The binder covers a patch of the bacterial ribosomal silencing factor RsfS where strands, neighbouring loops and a helical stretch present aromatic and aliphatic side chains alongside charged ones.

Target sequence: MDSRQATFAAANAAEAKKSLSTVVLDVRQVTLIADYFVIAGGDSTNQVRAIVDSVDEALSKLGYRQRSIEGKADGRWVLLDYGDIIVHVLHEKERNFYKLEQFWNNGLIVPKVEWERSE

Starting binder, a nanobody: EVQLVESGGGVVQPGGSLRLSCAASGFILRLFAMYWYRQAAGIERELIASILVNGGISYVDSVKGRFTISRDNSENTMYLQMNSLRAEDTGLYYCARGTREESWLGLPPDPETLYWGQGTLVTVSS

Predicted structure:
């Protein structure tokens, strides 16, 4: 499976659970740890966990196995490792405070129009 | 269940070499900032080497050119190659893992929040 298309599926899975601000970063020229980061946010710890479950279901259907997960029980910042794709799902407080995408801003933001599923 | 186990310490003559290992379990090493610290008797722990999530490596001046930090992601293990050892390198050597925040936001390590191993003793004596 193409990691770009799988990344878009993860981003759309987060949007299906009403992620507050989904960002896709192309990091292939920035770091060796992955091809893409997905950063999503929920307004409650339950929504964060729901987003995590939605992302995992979508990527599992595409053959991406979760290699590790940190922070799910707490629901404040969940880090998911799918190898070429790293997904961060944060509670809105942590999302707004840390602004993770700004720290990694030397990656290329993939515009939402490129990944968002309109159907 | 985060665990870090250092090994490879020992007694060596000045000018000698040692290779320390830090075996990690309970987490995936490549996703976190990793550090080596050392502690000589009567002195605070000193950060001596770091390897960051993006692969960035840094050293304290006193070890530059002599020590090399590396990692083997397939073995989930970090290493410290120590060459041209000196008497002042004697001490307990600790590996440490940064928090998620430190690792993904590029924050400097805070010894109060790091996950620590138990240490391995290095003695450089003539």
């Amino acid at each position: 499976m193409d990691s770009r298309q799988a990344t878009f599926a993860a981003a759309n899975a987060a949007e299906a659970k009403k992620s507050l601000s989904t960002v896709v970063l192309d990091v292939r020229q920035v770091t060796l740890i992955a091809d893409y980061f997905v950063i999503a946010g929920g307004d409650s710890t339950n929504q964060v966990r729901a987003i995590v479950d939605s992302v995992d279901e979508a990527l599992s259907k595409l053959g991406y196995r979760q290699r590790s997960i940190e922070g799910k029980a707490d629901g404040r910042w969940v880090l998911l490792d799918y190898g070429d794709i790293i997904v961060h799902v944060l509670h809105e407080k942590e999302r707004n405070f840390y602004k993770l995408e700004q720290f990694w801003n030397n990656g290329l933001i993939v515009p939402k129009v490129e990944w968002e599923r309109s159907e | 269940e985060v665990q870090l186990v250092e090994s490879g310490g020992g007694v060596v003559q000045p000018g000698g070499s040692l290779r320390l290992s830090c075996a990690a379990s309970g987490f995936i090493l490549r996703l976190f900032a990793m550090y080596w610290y050392r502690q000589a008797a009567g002195i605070e722990r000193e950060l001596i080497a770091s390897i960051l999530v993006n692969g960035g490596i840094s050293y304290v001046d006193s070890v530059k050119g002599r020590f090399t930090i590396s990692r083997d992601n397939s073995e989930n293990t970090m290493y410290l190659q120590m060459n041209s050892l000196r008497a002042e390198d004697t001490g307990l050597y600790y590996c440490a893992r940064g928090t998620r925040e430190e690792s993904w936001l590029g924050l400097p390590p805070d010894p109060e929040t790091l996950y620590w191993g138990q240490g391995t003793l290095v003695t450089v004596s003539s």

All structures and binding effects described here are computed rather than measured. Numbering runs sequentially along each chain, without an antibody scheme. Each variant is made from, and compared with, the best binder so far, called the template.

Problem: What is the expected binding outcome of G26->I + L31->F + V53->D?

Solution: Probably greatly diminished binding. In the template, binder L31 rests against target D81, binder V53 lies on target I33 and W104, and binder G26 has no stable contact. The variant cannot be placed reliably. A charged aspartate beside nonpolar residues is a plausible cause, but the substitutions cannot be judged separately.

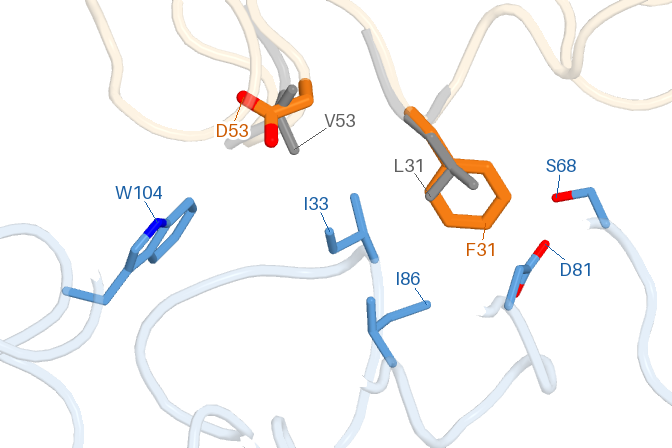
L31->F + V53->D laid onto the template's pose near target I33, D81 and W104, with old side chains gray, new ones orange and target residues blue. Dashes in these pictures mark polar contacts in a single prediction; the text counts only contacts that most of the models share.

Problem: Does W104->V reduce the binder's predicted affinity for the target?

Solution: Yes, it reduces it sharply. Binder W104, in CDR3, nestles among target I33, F37, W77, L79, I86, H88 and W104, and its backbone hydrogen-bonds to target W104. With valine, no dependable pose emerges, presumably because the small side chain cannot span this largely hydrophobic pocket.

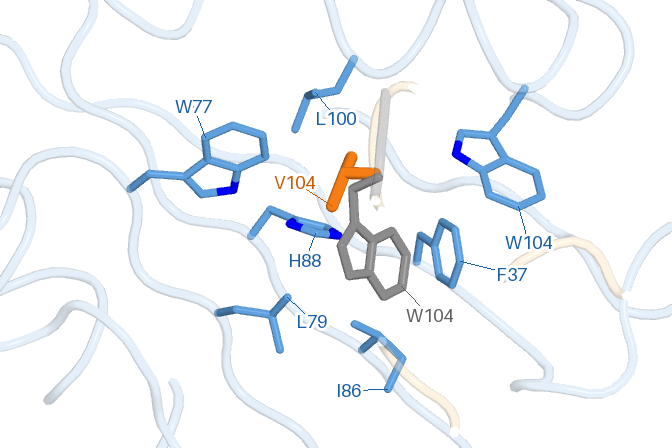
W104->V among target F37, W77, L79 and H88.

Problem: Could you say whether W104->M tends to improve or spoil binding?

Solution: It tends to spoil predicted binding. Methionine keeps the backbone hydrogen bond and still touches target W77, L79 and H88, but loses packing against target I33, F37, I86 and W104. New contacts from binder L31 to target I33 and I86, and binder R100 to target L79, do not compensate. A flexible chain seems to replace the broad ring only partly.

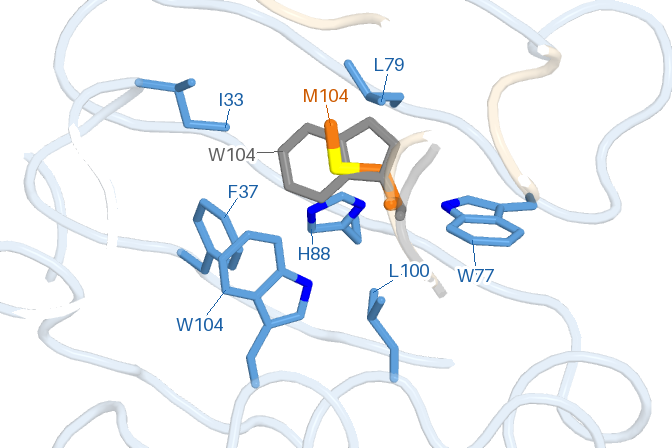
W104->M among target I33, F37, W77, L79 and H88.

Problem: Explain briefly how R97->T changes binding to the target.

Solution: It severely erodes modelled binding. Binder R97, in CDR3, forms a salt bridge with target E70. Threonine is short and neutral, so losing that charge pair likely explains why the variant finds no convincing position.

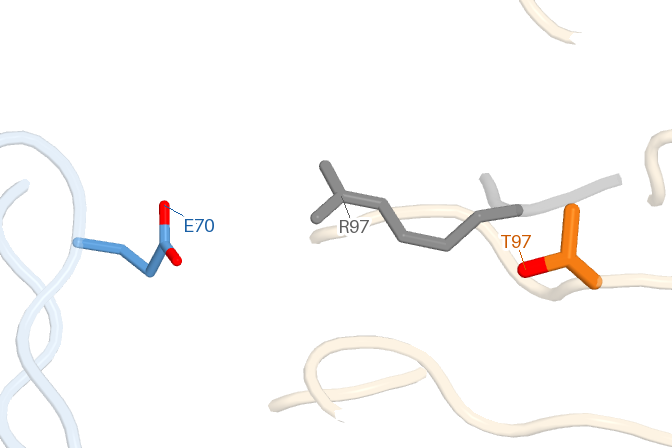
R97->T beside target E70.

Problem: True or false: compared with the template, W104->G changes binding very little.

Solution: False; predicted binding deteriorates drastically. Glycine leaves no side chain to fill the pocket around target F37, W77 and L79, and may also loosen the binder's loop. The binder's placement becomes uncertain.

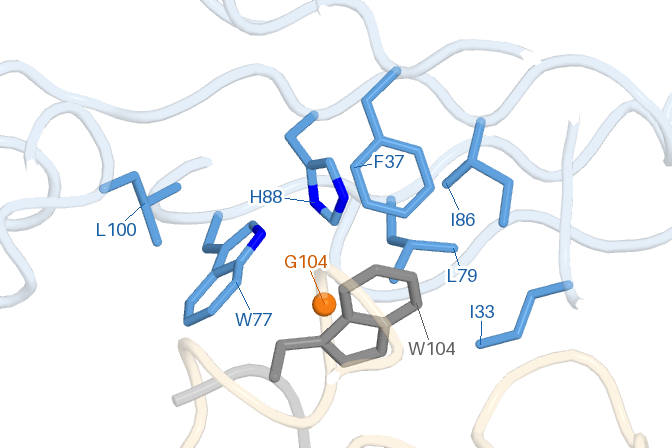
W104->G among target F37, W77, L79 and I86.

Problem: What is the expected binding outcome of L31->V?

Solution: Probably unchanged binding, so the template stays. In CDR1, leucine's packing against target D81 gives way to glancing contacts with target L79, D81 and I86. This position apparently tolerates a smaller aliphatic residue.

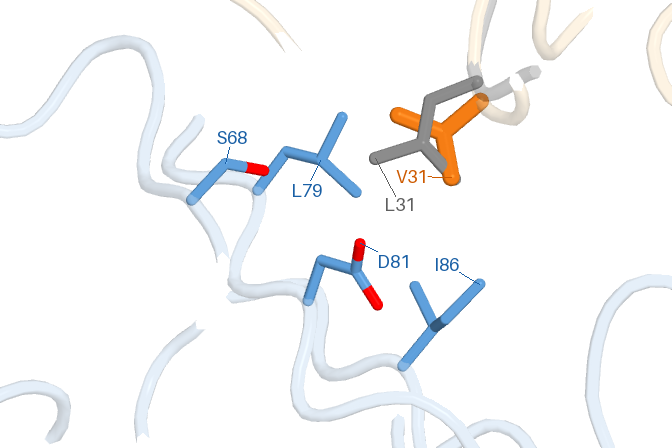
L31->V near target L79, D81 and I86.

Problem: Does W104->T reduce the binder's affinity for the target?

Solution: Yes, computed affinity falls steeply. Tryptophan's extensive packing is replaced by no trustworthy pose. Threonine is about as small as valine and adds a hydroxyl, probably a poor match for a roomy, greasy pocket.

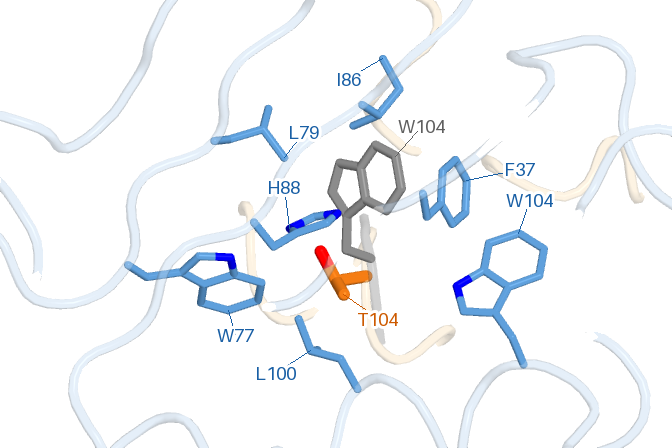
W104->T among target F37, W77, L79 and H88.

Problem: Please say whether R97->Y tends to improve or spoil binding.

Solution: It is predicted to spoil it badly. Tyrosine cannot reproduce the salt bridge to target E70, and the complex is no longer modelled with confidence. Since both small and large neutral replacements fail, arginine's charge is probably what matters.

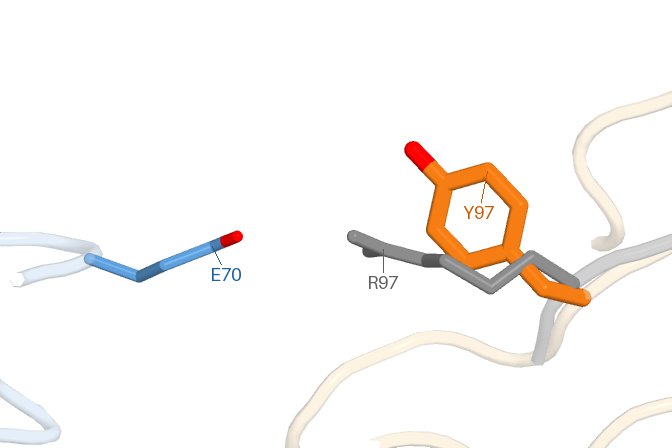
R97->Y laid onto the template's pose beside target E70.

Problem: Explain how V53->I changes binding.

Solution: It boosts predicted binding, and this variant becomes the template. In CDR2, valine touches target I33 and W104, whereas isoleucine touches only target W104. A slightly larger nonpolar group may fit that ring better, though the contacts alone do not explain the gain.

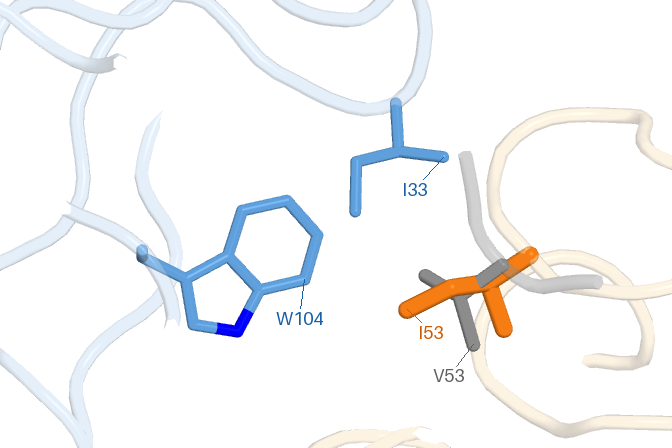
V53->I beside target I33 and W104.

Problem: True or false: compared with the template, I28->N changes binding very little.

Solution: False; computed binding improves, and the substitution is carried forward. In CDR1, isoleucine leans on target S68, while asparagine only grazes target D81. Elsewhere, binder R100 gains packing against target E70 and L79. A polar residue may suit this polar edge, or the benefit may be indirect.

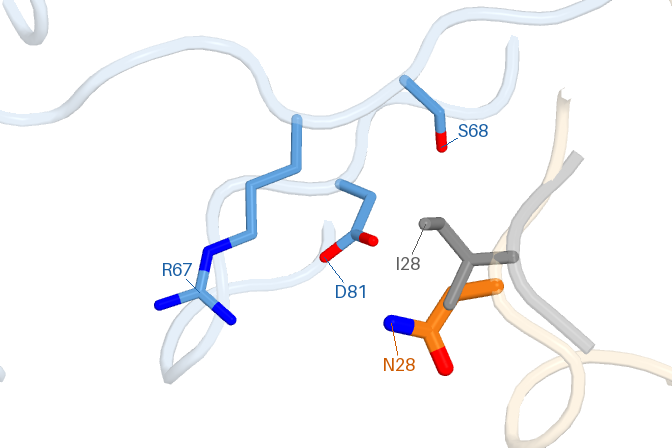
I28->N near target R67, S68 and D81.

Problem: What is the expected binding outcome of P111->E?

Solution: Probably unchanged binding, and the template is retained. Neither proline nor glutamate at this CDR3 position makes lasting contact with the target.

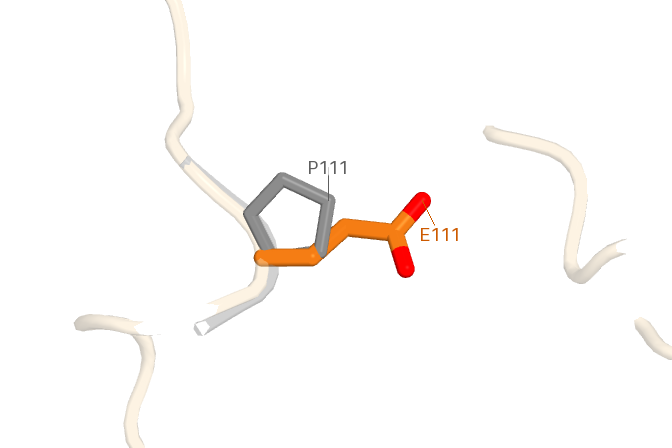
P111->E, with no target residue close enough to draw.

Problem: Does D110->N + P111->E + E112->K reduce the binder's affinity?

Solution: No, predicted affinity stays about level, and the variant is not adopted. These CDR3 positions lack stable target contacts before and after, which probably explains why rearranging their charges matters little.

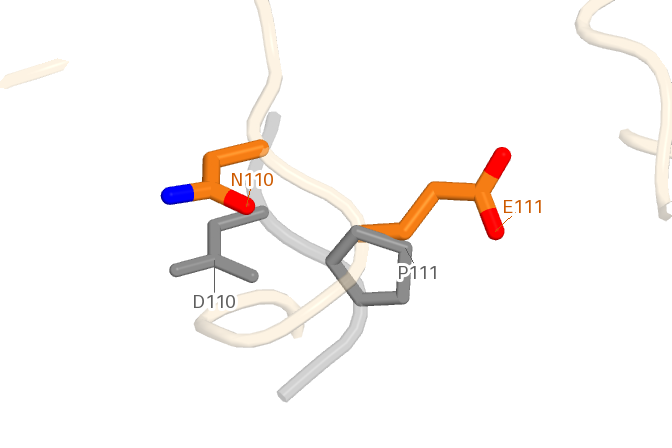
D110->N + P111->E, with no target residue near enough to show.

Problem: Could you say whether F32->H + I53->W + E101->L tends to improve or spoil binding?

Solution: It spoils modelled binding severely. In the template, binder F32 meets target E70 and L79, binder I53 meets target W104, and binder E101 lies against target W77 and Y98. The variant has no reliable pose. Tryptophan may crowd its site, and the other substitutions may disturb packing, but none can be blamed individually.

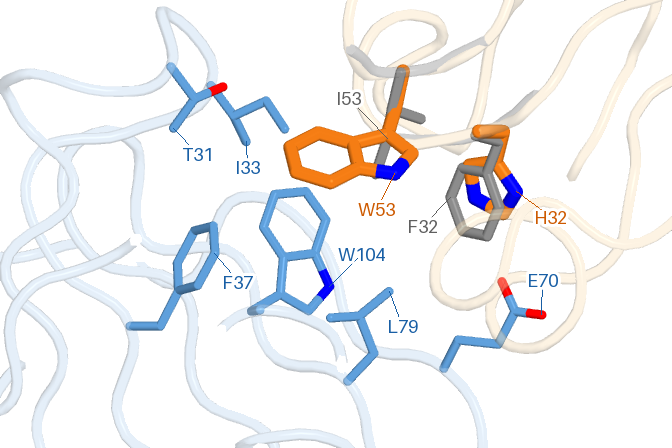
F32->H + I53->W laid onto the template's pose near target I33, E70, L79 and W104.

Problem: Explain briefly how S58->N changes binding.

Solution: It leaves predicted binding essentially as is, and the template stands. One small polar CDR2 residue replaces another, and neither steadily engages the target.

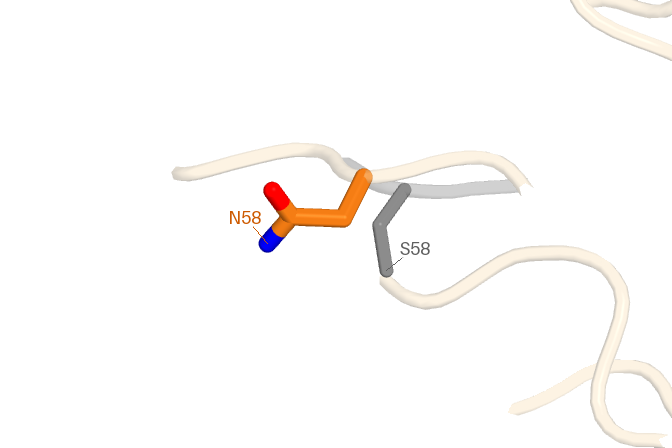
S58->N, with no target residue within drawing range.

Problem: True or false: compared with the template, A33->S changes binding very little.

Solution: True, by prediction, so alanine stays. Neither residue holds a target contact from this CDR1 position. Binder R100 stops packing against target E70, apparently at little cost.

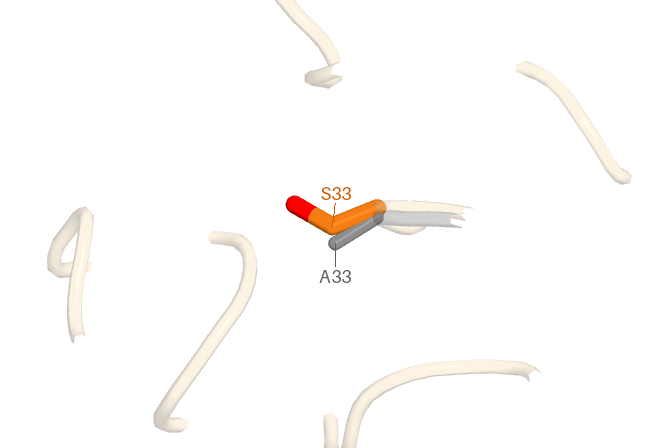
A33->S, with no target residue close enough to appear.

Problem: What is the expected binding outcome of G56->D + S58->N + R100->I?

Solution: Probably improved binding, and all three substitutions enter the template. Binder positions 56 and 58 have no stable contacts either way. In CDR3, isoleucine keeps arginine's packing against target E70, W77 and L79, while giving up a salt bridge to target E70 and a hydrogen bond to the target W77 backbone. A compact hydrophobic residue may be cheaper to bury here. S58->N alone changes little, but neither of the other substitutions is isolated, so the credit remains uncertain.

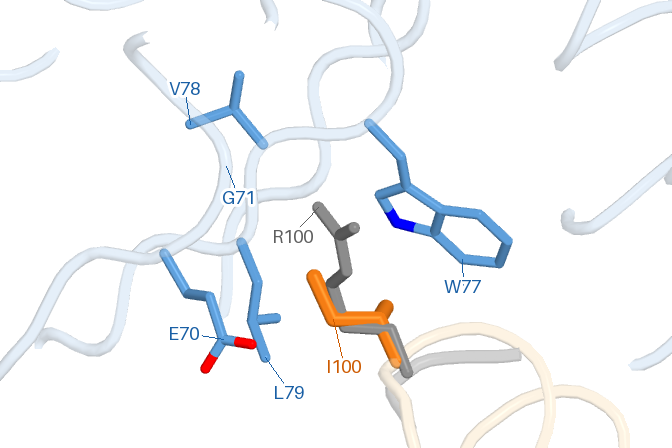
R100->I against target E70, W77 and L79.

Problem: Does I100->N reduce the binder's affinity for the target?

Solution: Yes, it reduces predicted affinity, so isoleucine stays. Asparagine touches target W77 and restores the hydrogen bond to its backbone, but loses packing against target E70 and L79. Binder R30 also loses a hydrogen bond to the target I33 backbone. Nonpolar coverage seems worth more at position 100 than a polar bond.

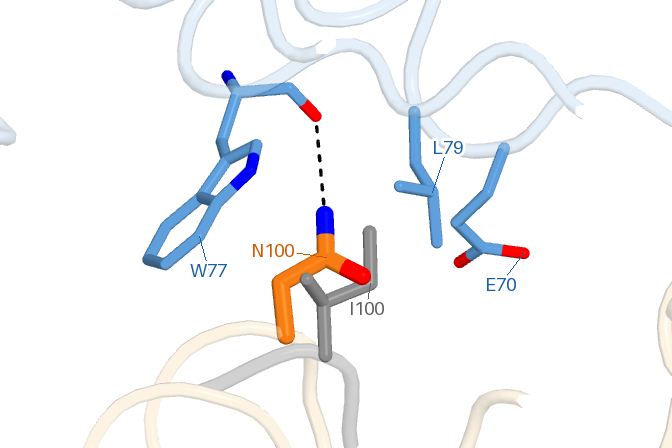
I100->N near target E70, W77 and L79.

The best design overall carries I28->N + V53->I + G56->D + S58->N + R100->I. It is predicted to bind far better than the starting nanobody, with a confidently modelled interface.

Final sequence: EVQLVESGGGVVQPGGSLRLSCAASGFNLRLFAMYWYRQAAGIERELIASILINGDINYVDSVKGRFTISRDNSENTMYLQMNSLRAEDTGLYYCARGTIEESWLGLPPDPETLYWGQGTLVTVSS

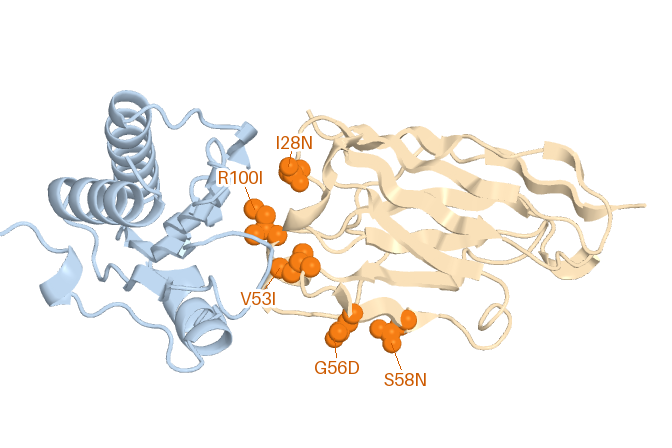
The final complex, with the target pale blue, the binder pale orange and side chains that differ from the start as orange spheres.

The predictions favor a binder anchored by tryptophan at position 104, filling the pocket around target F37, W77, L79 and I86, and by arginine at 97, paired with target E70. They favor isoleucine at binder position 53, against target I33 and W104, and at 100, over target W77 and L79. Asparagine is preferred to isoleucine at binder position 28, while 31 accepts leucine or valine.

The best design also keeps binder R30 paired with target D81, binder F32 on target E70 and L79, and binder E101 and L105 against target W77 and Y98, although none is tested alone. The substitutions tried at binder positions 33, 58 and 110 to 112 make little difference by themselves.

The predictions argue against smaller side chains at binder position 104, neutral ones at 97 and asparagine at 100. Aspartate and tryptophan at 53 are also suspect, though they appear only alongside other substitutions.